# Mutations in a minibinder against PTS sugar transporter subunit IIA

Target, bacterial PTS sugar transporter subunit IIA: MSLLDVLTEEVIAVPLSSCDKNGAIRELIALVRKSGKISNEDEVYDAVMMREDKSSTGLEKGIAVPHAKTAAVNKIAAAIGISRDGIDFGSLDGKPSKLIFLILAPPAQSGPHVAMLSEIARMTQHPGLCNELVEAKSAAKVLSILNGED

Starting binder: SEAERREEEILDELTDMLFKMVVKGVSERQLERAFNRFRRDVEGGASEAKLYAVYEEFRSIYDSQ

A model of the two together, with the target as the first chain:
């Protein structure tokens, strides 16, 4: 299962309204909630923050991947947010995160969950792709770029 | 069960190790190898032995950097 299999325009925020980590995570969870995959937003938020508190999910190249496994999610889900000014996710390179991927899975889908996280982590090897995504002006453009419209 | 808890624990460790490899600057080739091993051996359902073998490969890649 790839990232494109779970993304639609309704779970892509261009740009995020939020200016900090907690707000961005809540905003993205709310988008996923509207798609019908979340039974309890507060439970999902708590799970994501519990994971984030263990170690930051801020990667290099302006990418952050807040994520969790929780029973409050009924199907593997993703959301994308673009922050024009960047959000502090505590990345080791000290740079703000402009491309935020929220990845959620039910406990019974750990394999697909890790596979999806691996796909996003590999994006750090493609700075041209990341730059295109950050500059996207719409959710539709984000999907076009991810679909390989080179 | 205890076996199910161990399996989930190993999968959480694989996730953490993957992110650590990216942060440490593991090459694209090594990341792709690790990812392909995971997809082949784990994503479709794997024995505990395969899970542990994949974890050991991830750890070896991380430690070699």
């Amino acid at each position: 299962m790839s990232l494109l299999d779970v993304l639609t325009e309704e779970v892509i925020a261009v740009p995020l309204s939020s200016c900090d980590k907690n707000g961005a995570i809540r905003e993205l969870i709310a988008l996923v909630r509207k798609s019908g995959k979340i039974s309890n937003e507060d439970e999902v938020y708590d799970a994501v923050m519990m994971r984030e508190d263990k170690s930051s999910t801020g990667l290099e190249k302006g990418i952050a991947v807040p994520h969790a496994k929780t029973a409050a999610v009924n199907k593997i889900a993703a959301a994308i947010g673009i922050s024009r000014d960047g959000i502090d996710f505590g990345s080791l390179d000290g740079k703000p995160s402009k491309l935020i991927f929220l990845i959620l899975a039910p406990p019974a889908q750990s394999g697909p969950h890790v596979a999806m996280l691996s796909e996003i982590a590999r994006m750090t090897q493609h700075p041209g792709l990341c730059n295109e995504l950050v500059e996207a002006k719409s959710a539709a453009k984000v999907l076009s770029i991810l679909n390989g419209e080179d | 069960s205890e076996a199910e808890r161990r399996e989930e624990e190993i999968l959480d460790e694989l996730t953490d190790m993957l992110f650590k490899m990216v942060v440490k600057g593991v090459s694209e080739r090594q990341l792709e190898r690790a990812f392909n091993r995971f997809r082949r051996d784990v994503e479709g359902g794997a024995s505990e032995a395969k899970l542990y073998a994949v974890y050991e490969e991830f750890r070896s890649i991380y430690d070699s950097q």

All structures and binding outcomes below were predicted computationally, and none was measured.

(1) The binder mutation T15V performed about as well in silico as the starting design, which remained the reference. In helix 1, T15 had only grazed target H67, V114 and L117, whereas valine packed against them. Exchanging a hydroxyl for a methyl suited this largely nonpolar patch but brought no evident benefit.

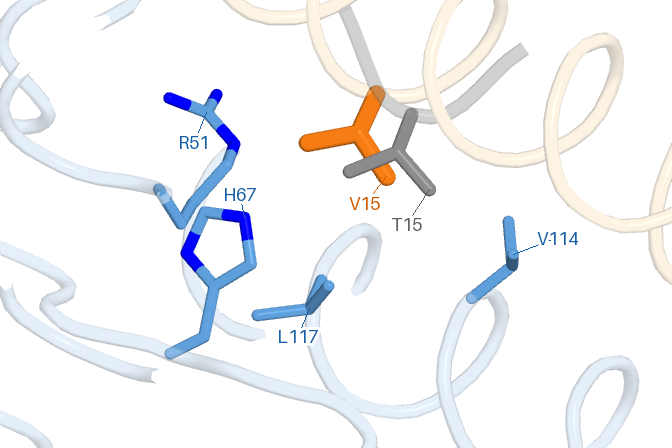
T15V near target H67, V114 and L117, with the old side chain in gray, the new one in orange and target residues in blue. Here and below, any dashes link polar atoms that lie close in one sampled model; the text counts only contacts that most of the models share.

(2) R39E also left predicted affinity essentially unchanged and was not kept. R39, in helix 2, had no stable target contact. The mutant could not be placed reliably, so the effect of the charge reversal on contacts was unclear.

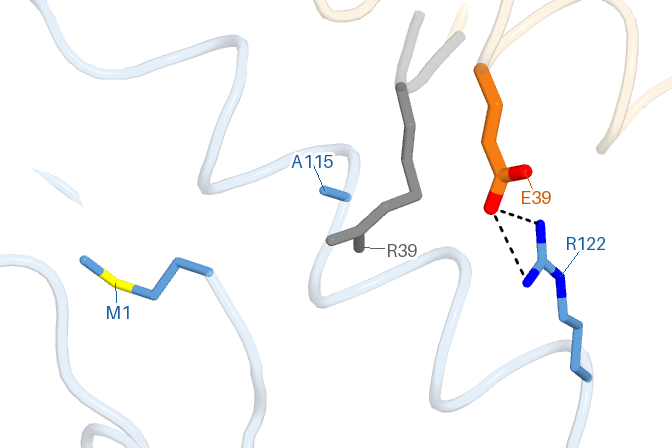
R39E with target A115 and R122.

(3) E8D/D16M, both in helix 1, outperformed the reference by a wide margin in silico and replaced it. E8 had lain at the fringe of target K69 and P107, and the shorter D8 formed a salt bridge with K69. Position 16 traded its salt bridge with target R51 for methionine packing on target V65. The binder shifted, and its D12 took over R51 and hydrogen-bonded to target H67, while some packing by binder F19 and V22 was lost. The new pose may have matched charged and nonpolar partners better, but this mutant did not separate the two mutations.

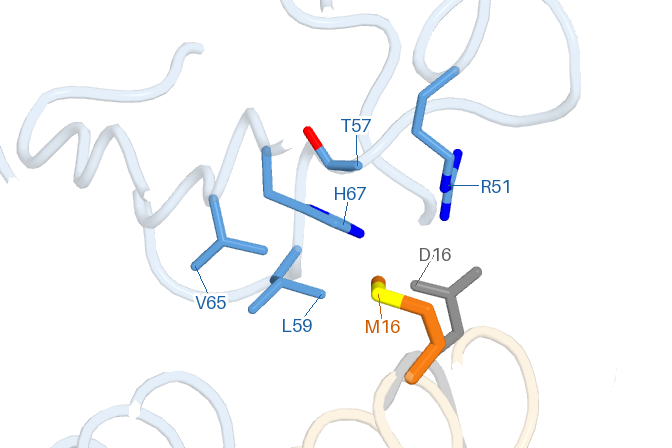
D16M with target R51, V65 and H67, the old binder overlaid on the new pose.

(4) E32D, in helix 2, was expected to reduce affinity sharply and was dropped. Neither acid held a steady target contact in these models. Nearby, binder L31 lost target Q125, F35 lost target A121 and L18 lost target S118, although M16 and V22 gained packing. Aspartate favors helices less than glutamate and may have disturbed helix 2.

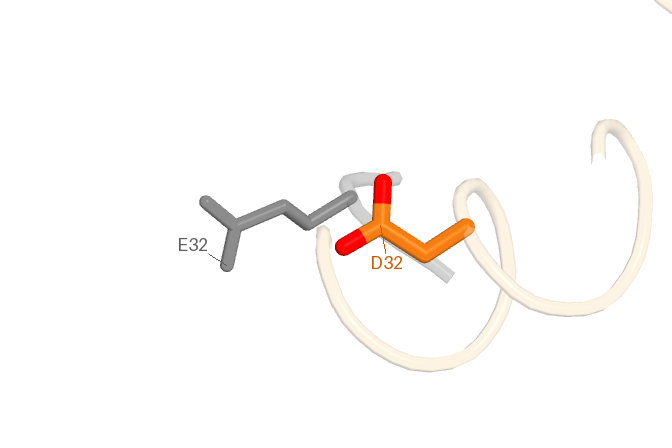
E32D, with no target residue close enough to be drawn.

(5) E9L/F35H underperformed the reference in silico and was discarded. Position 9, in helix 1, only brushed target K54 with either side chain. In helix 2, H35 retained the phenylalanine's packing on target A121 and R122 and added a hydrogen bond to Q125. A more polar ring may have suited this site less well, though E9L could also have contributed.

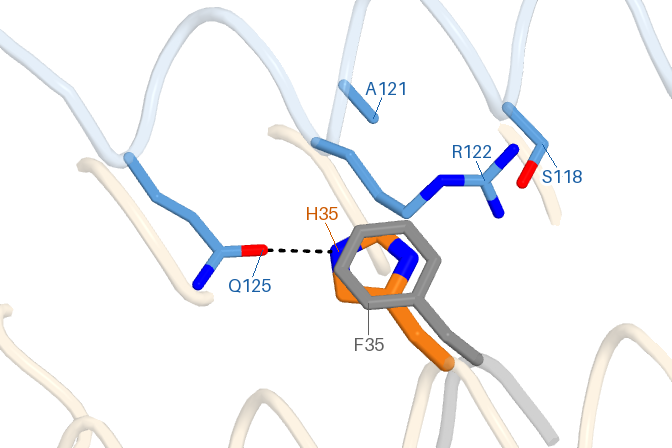
F35H with target A121, R122 and Q125.

(6) A large gain in affinity was predicted for L31M, which became the reference, carrying D8 and M16 forward. Both leucine and methionine packed on target Q125 from helix 2. The flexible, unbranched methionine may have fitted that surface better, but the unchanged contacts did not explain the size of the gain.

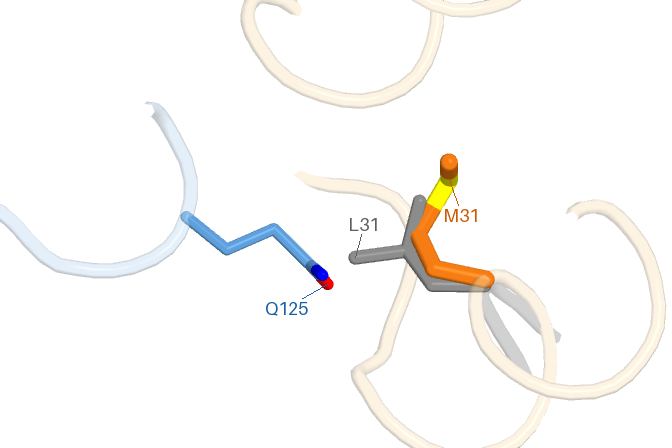
L31M beside target Q125.

(7) F19W strongly underperformed in silico and was not retained. From helix 1, F19 had occupied a hydrophobic pocket formed by target L59, V65, L117, I120 and A121. Tryptophan additionally reached target I63 and T124, and hydrogen-bonded to the L117 backbone in place of packing on that residue. The wider reach did not help, suggesting that the bulkier ring fitted the pocket less well.

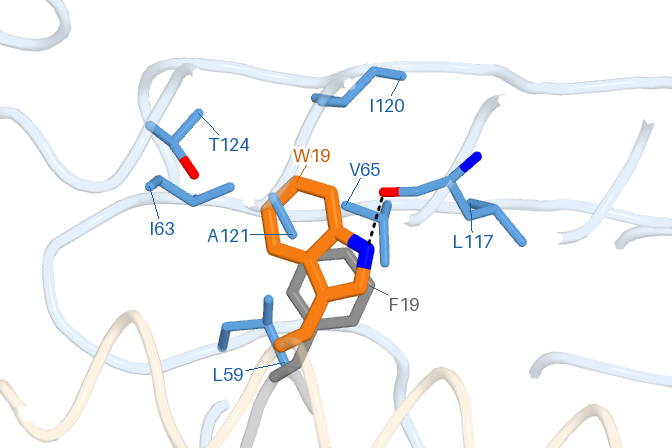
F19W among target L59, I63, V65, L117, I120, A121 and T124.

(8) F19L/F38I was expected to weaken binding substantially, and the reference stood. L19 kept target L59, L117 and A121 but no longer reached V65 or I120. In helix 2, F38 had packed on target V114 and S118, whereas isoleucine only skimmed V114. Both aliphatic replacements covered less surface than the rings, so either could have caused the decline.

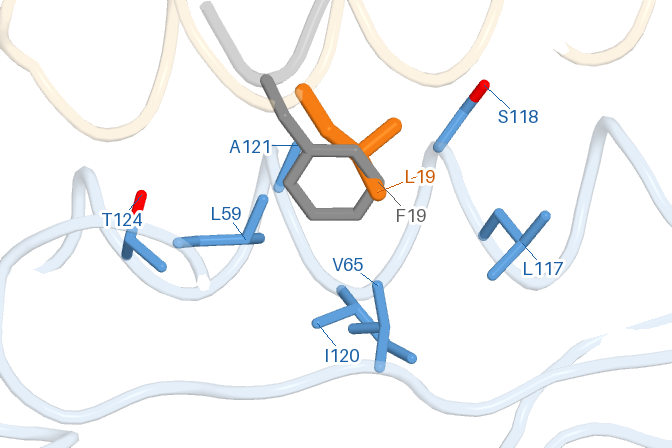
F19L among target L59, V65, L117, I120 and A121.

(9) D12E/E32R fell far below the reference in silico and was set aside. In the reference, D12 paired with target R51 and hydrogen-bonded to H67, while binder E32 now formed a salt bridge with target R122. The mutant had no reliable pose. Lengthening the first acid may have upset its geometry, and replacing the second with arginine may have repelled R122.

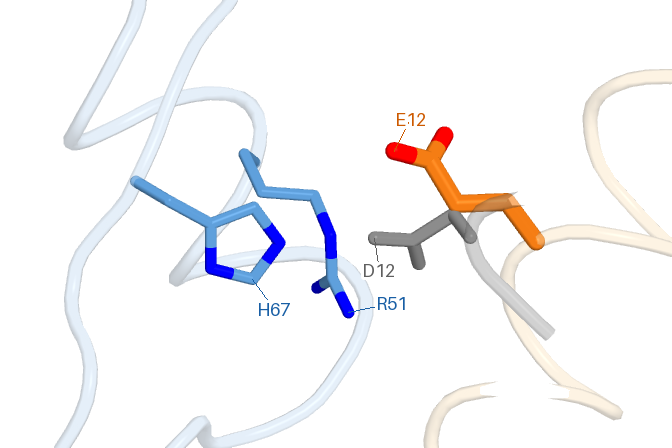
D12E with target R51 and H67.

(10) The reversion M16D was predicted to reduce affinity greatly, so methionine stayed. M16 had packed on target T57 and V65. Aspartate instead reclaimed the salt bridge with target R51, and binder D12 lost both R51 and H67. This single mutation showed that M16 mattered, probably because it covered nonpolar surface and left R51 free for D12.

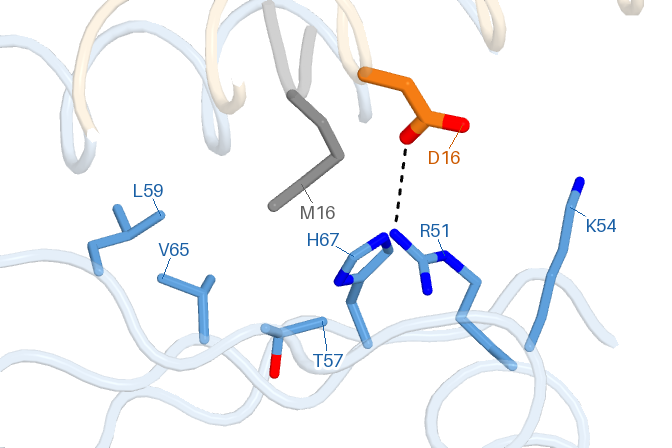
M16D with target R51, T57, V65 and H67.

(11) D12N/L18M, both in helix 1, markedly underperformed in silico and was not adopted. Asparagine preserved the size of D12 but removed the charge that paired with target R51, while methionine replaced a leucine resting on target S118. Loss of the salt bridge was a plausible cause, but the pose was too uncertain to show new contacts, and L18M was not tested alone.

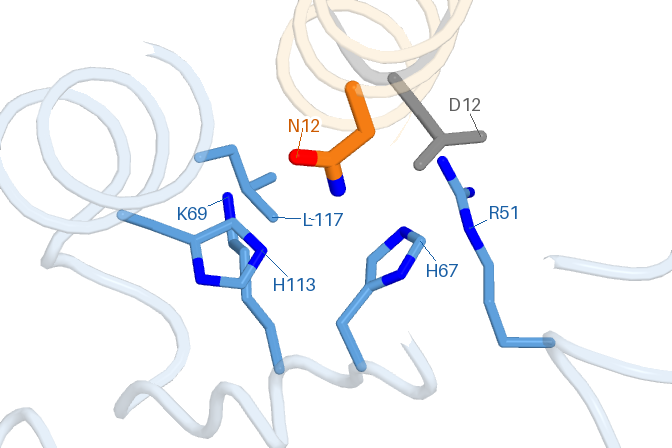
D12N with target R51, H67 and K69.

(12) Lower affinity was predicted for E9W/F19Y, which was not carried forward. W9 gave up the glutamate's marginal contact with target K54 and found no steady partner. Y19 kept the pocket contacts of phenylalanine and added a hydrogen bond to the backbone of target L117. Elsewhere, binder M16 gained target H67, and D8 lost its hydrogen bond to target S110.

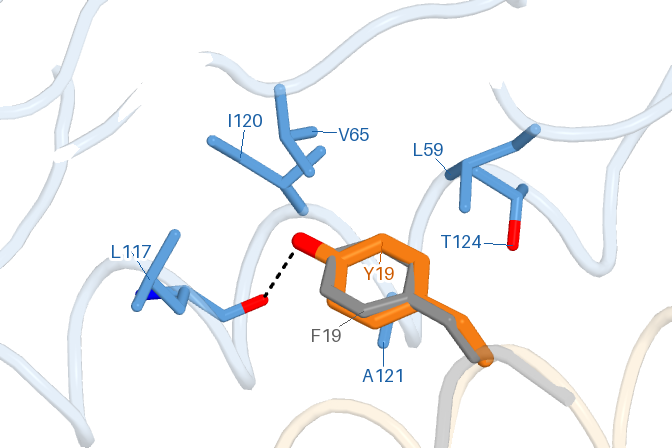
F19Y among target L59, V65, L117, I120 and A121.

(13) D12Q/V23A performed much worse in silico than the reference and was dropped. Q12 hydrogen-bonded to target R51 but lacked the salt bridge and the bond to H67, and binder D8 again lost target S110. In helix 1, A23 still packed on target E60, as valine had. Together with the glutamate and asparagine mutants, this suggested that position 12 needed both a short side chain and a negative charge, although each carried a second mutation.

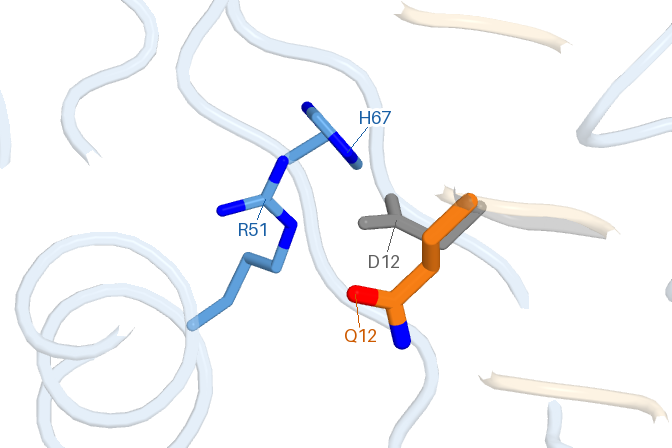
D12Q with target R51 and H67.

(14) E32Q/E43V was expected to leave affinity about the same and did not replace the reference. Q32 lost the salt bridge with target R122. In the loop after helix 2, E43 had packed on target A115, and valine reached G111 as well. Either both changes were minor, or the added packing offset the lost charge pair.

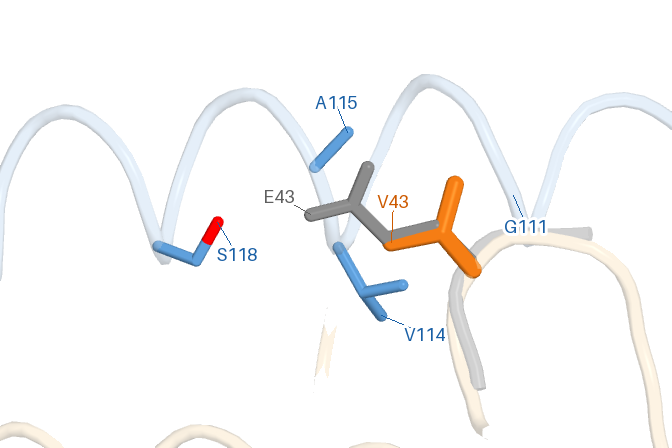
E43V with target G111 and A115.

(15) L11H/F35L underperformed heavily in silico and was discarded. L11, in helix 1, had lightly touched target S110 and V114, and F35 had packed on target A121, R122 and Q125. Neither replacement kept a stable contact. The binder shifted, gaining some packing elsewhere but loosening its hold on target S110, L117 and S118. Removing the ring may have unseated helix 2, though L11H could have shared responsibility.

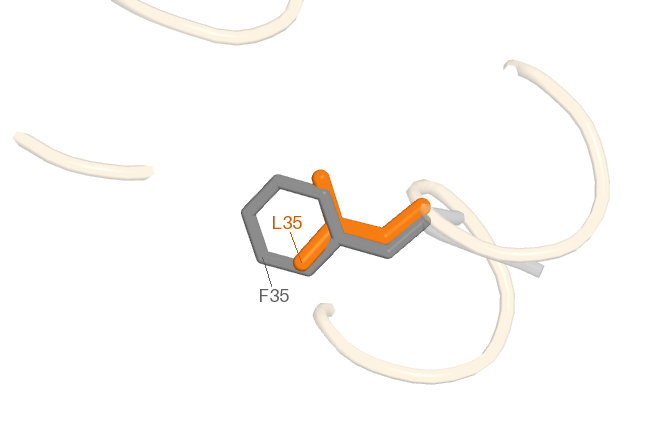
F35L, with the old binder overlaid on the new pose and no target residue close enough to be drawn.

(16) F19Y alone was expected to reduce affinity and was not kept. As in mutant 12, tyrosine preserved the pocket packing and hydrogen-bonded to the backbone of target L117. The hydroxyl was therefore enough to cause a loss, perhaps because burying it cost more than the bond returned.

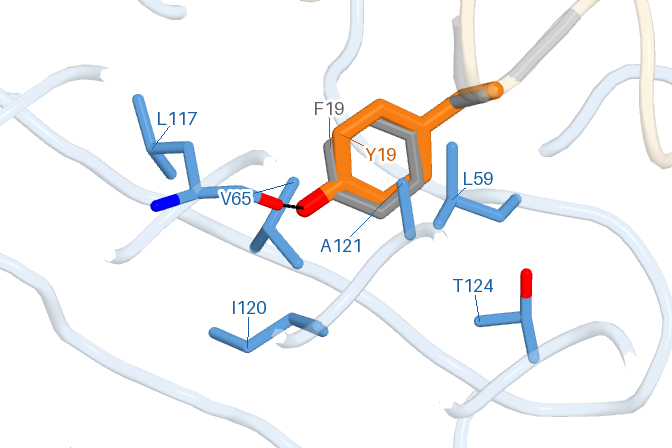
F19Y with target L59, V65, L117, I120 and A121.

(17) T15V/V23G outperformed the reference in silico and took its place. T15 now packed on target L117, and valine extended this to S118, which binder L18 relinquished. Glycine at 23 largely withdrew from target E60. T15V had been neutral in the starting pose, so the gain could have reflected valine's fit in the shifted pose, relief of crowding near E60, or both.

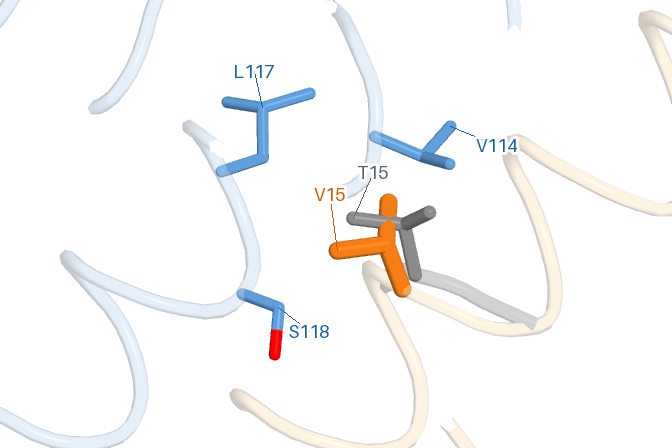
T15V with target V114, L117 and S118.

(18) L18V/F35W was predicted to reduce affinity severely and was not adopted. Position 18 went from grazing target S118 and A121 to grazing only A121. W35 kept target A121 and R122, hydrogen-bonded to Q125 and spread onto S118, which binder V15 lost. The larger ring may have crowded this surface, or valine may have supported helix 1 less well than leucine.

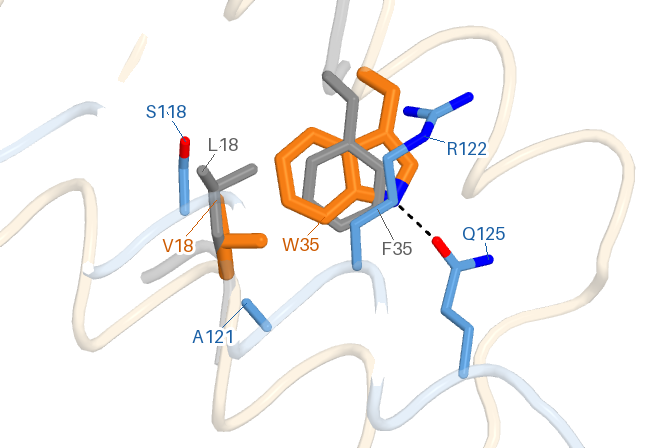
L18V/F35W with target S118, A121, R122 and Q125.

The best design was mutant 17, carrying E8D/T15V/D16M/V23G/L31M. It far outperformed the starting binder in silico, and its interface was modelled with confidence.

Final binder: SEAERREDEILDELVMMLFKMVGKGVSERQMERAFNRFRRDVEGGASEAKLYAVYEEFRSIYDSQ

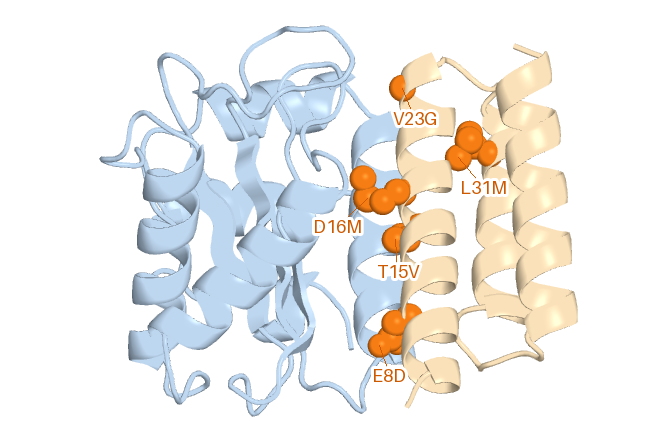
The final complex, with the target in pale blue, the binder in pale orange and side chains that differ from the start as orange spheres.

Overall, the predictions favored a hydrophobic center flanked by acidic side chains. On binder helix 1, they favored phenylalanine at 19 in the pocket of target L59, V65, L117, I120 and A121, methionine at 16 over target T57 and V65, and aspartate at 12 facing target R51 and H67. The best design also placed D8 against target K69 and S110 and combined V15 with G23, although the individual benefits of these residues were not established. On helix 2, the predictions favored methionine at 31 against target Q125, and mutants that replaced F35 (on target A121, R122 and Q125) or F38 (on target V114 and S118) all lost ground, always with a second mutation present. Binder E32 paired with target R122, though glutamine was tolerated alongside E43V.

The changes to avoid, by these predictions, were aspartate at 16 or 32, larger or more polar rings at 19, and probably any replacement of D12 or loss of the phenylalanine rings. Extra hydrogen bonds from positions 19 and 35 never came with a predicted gain.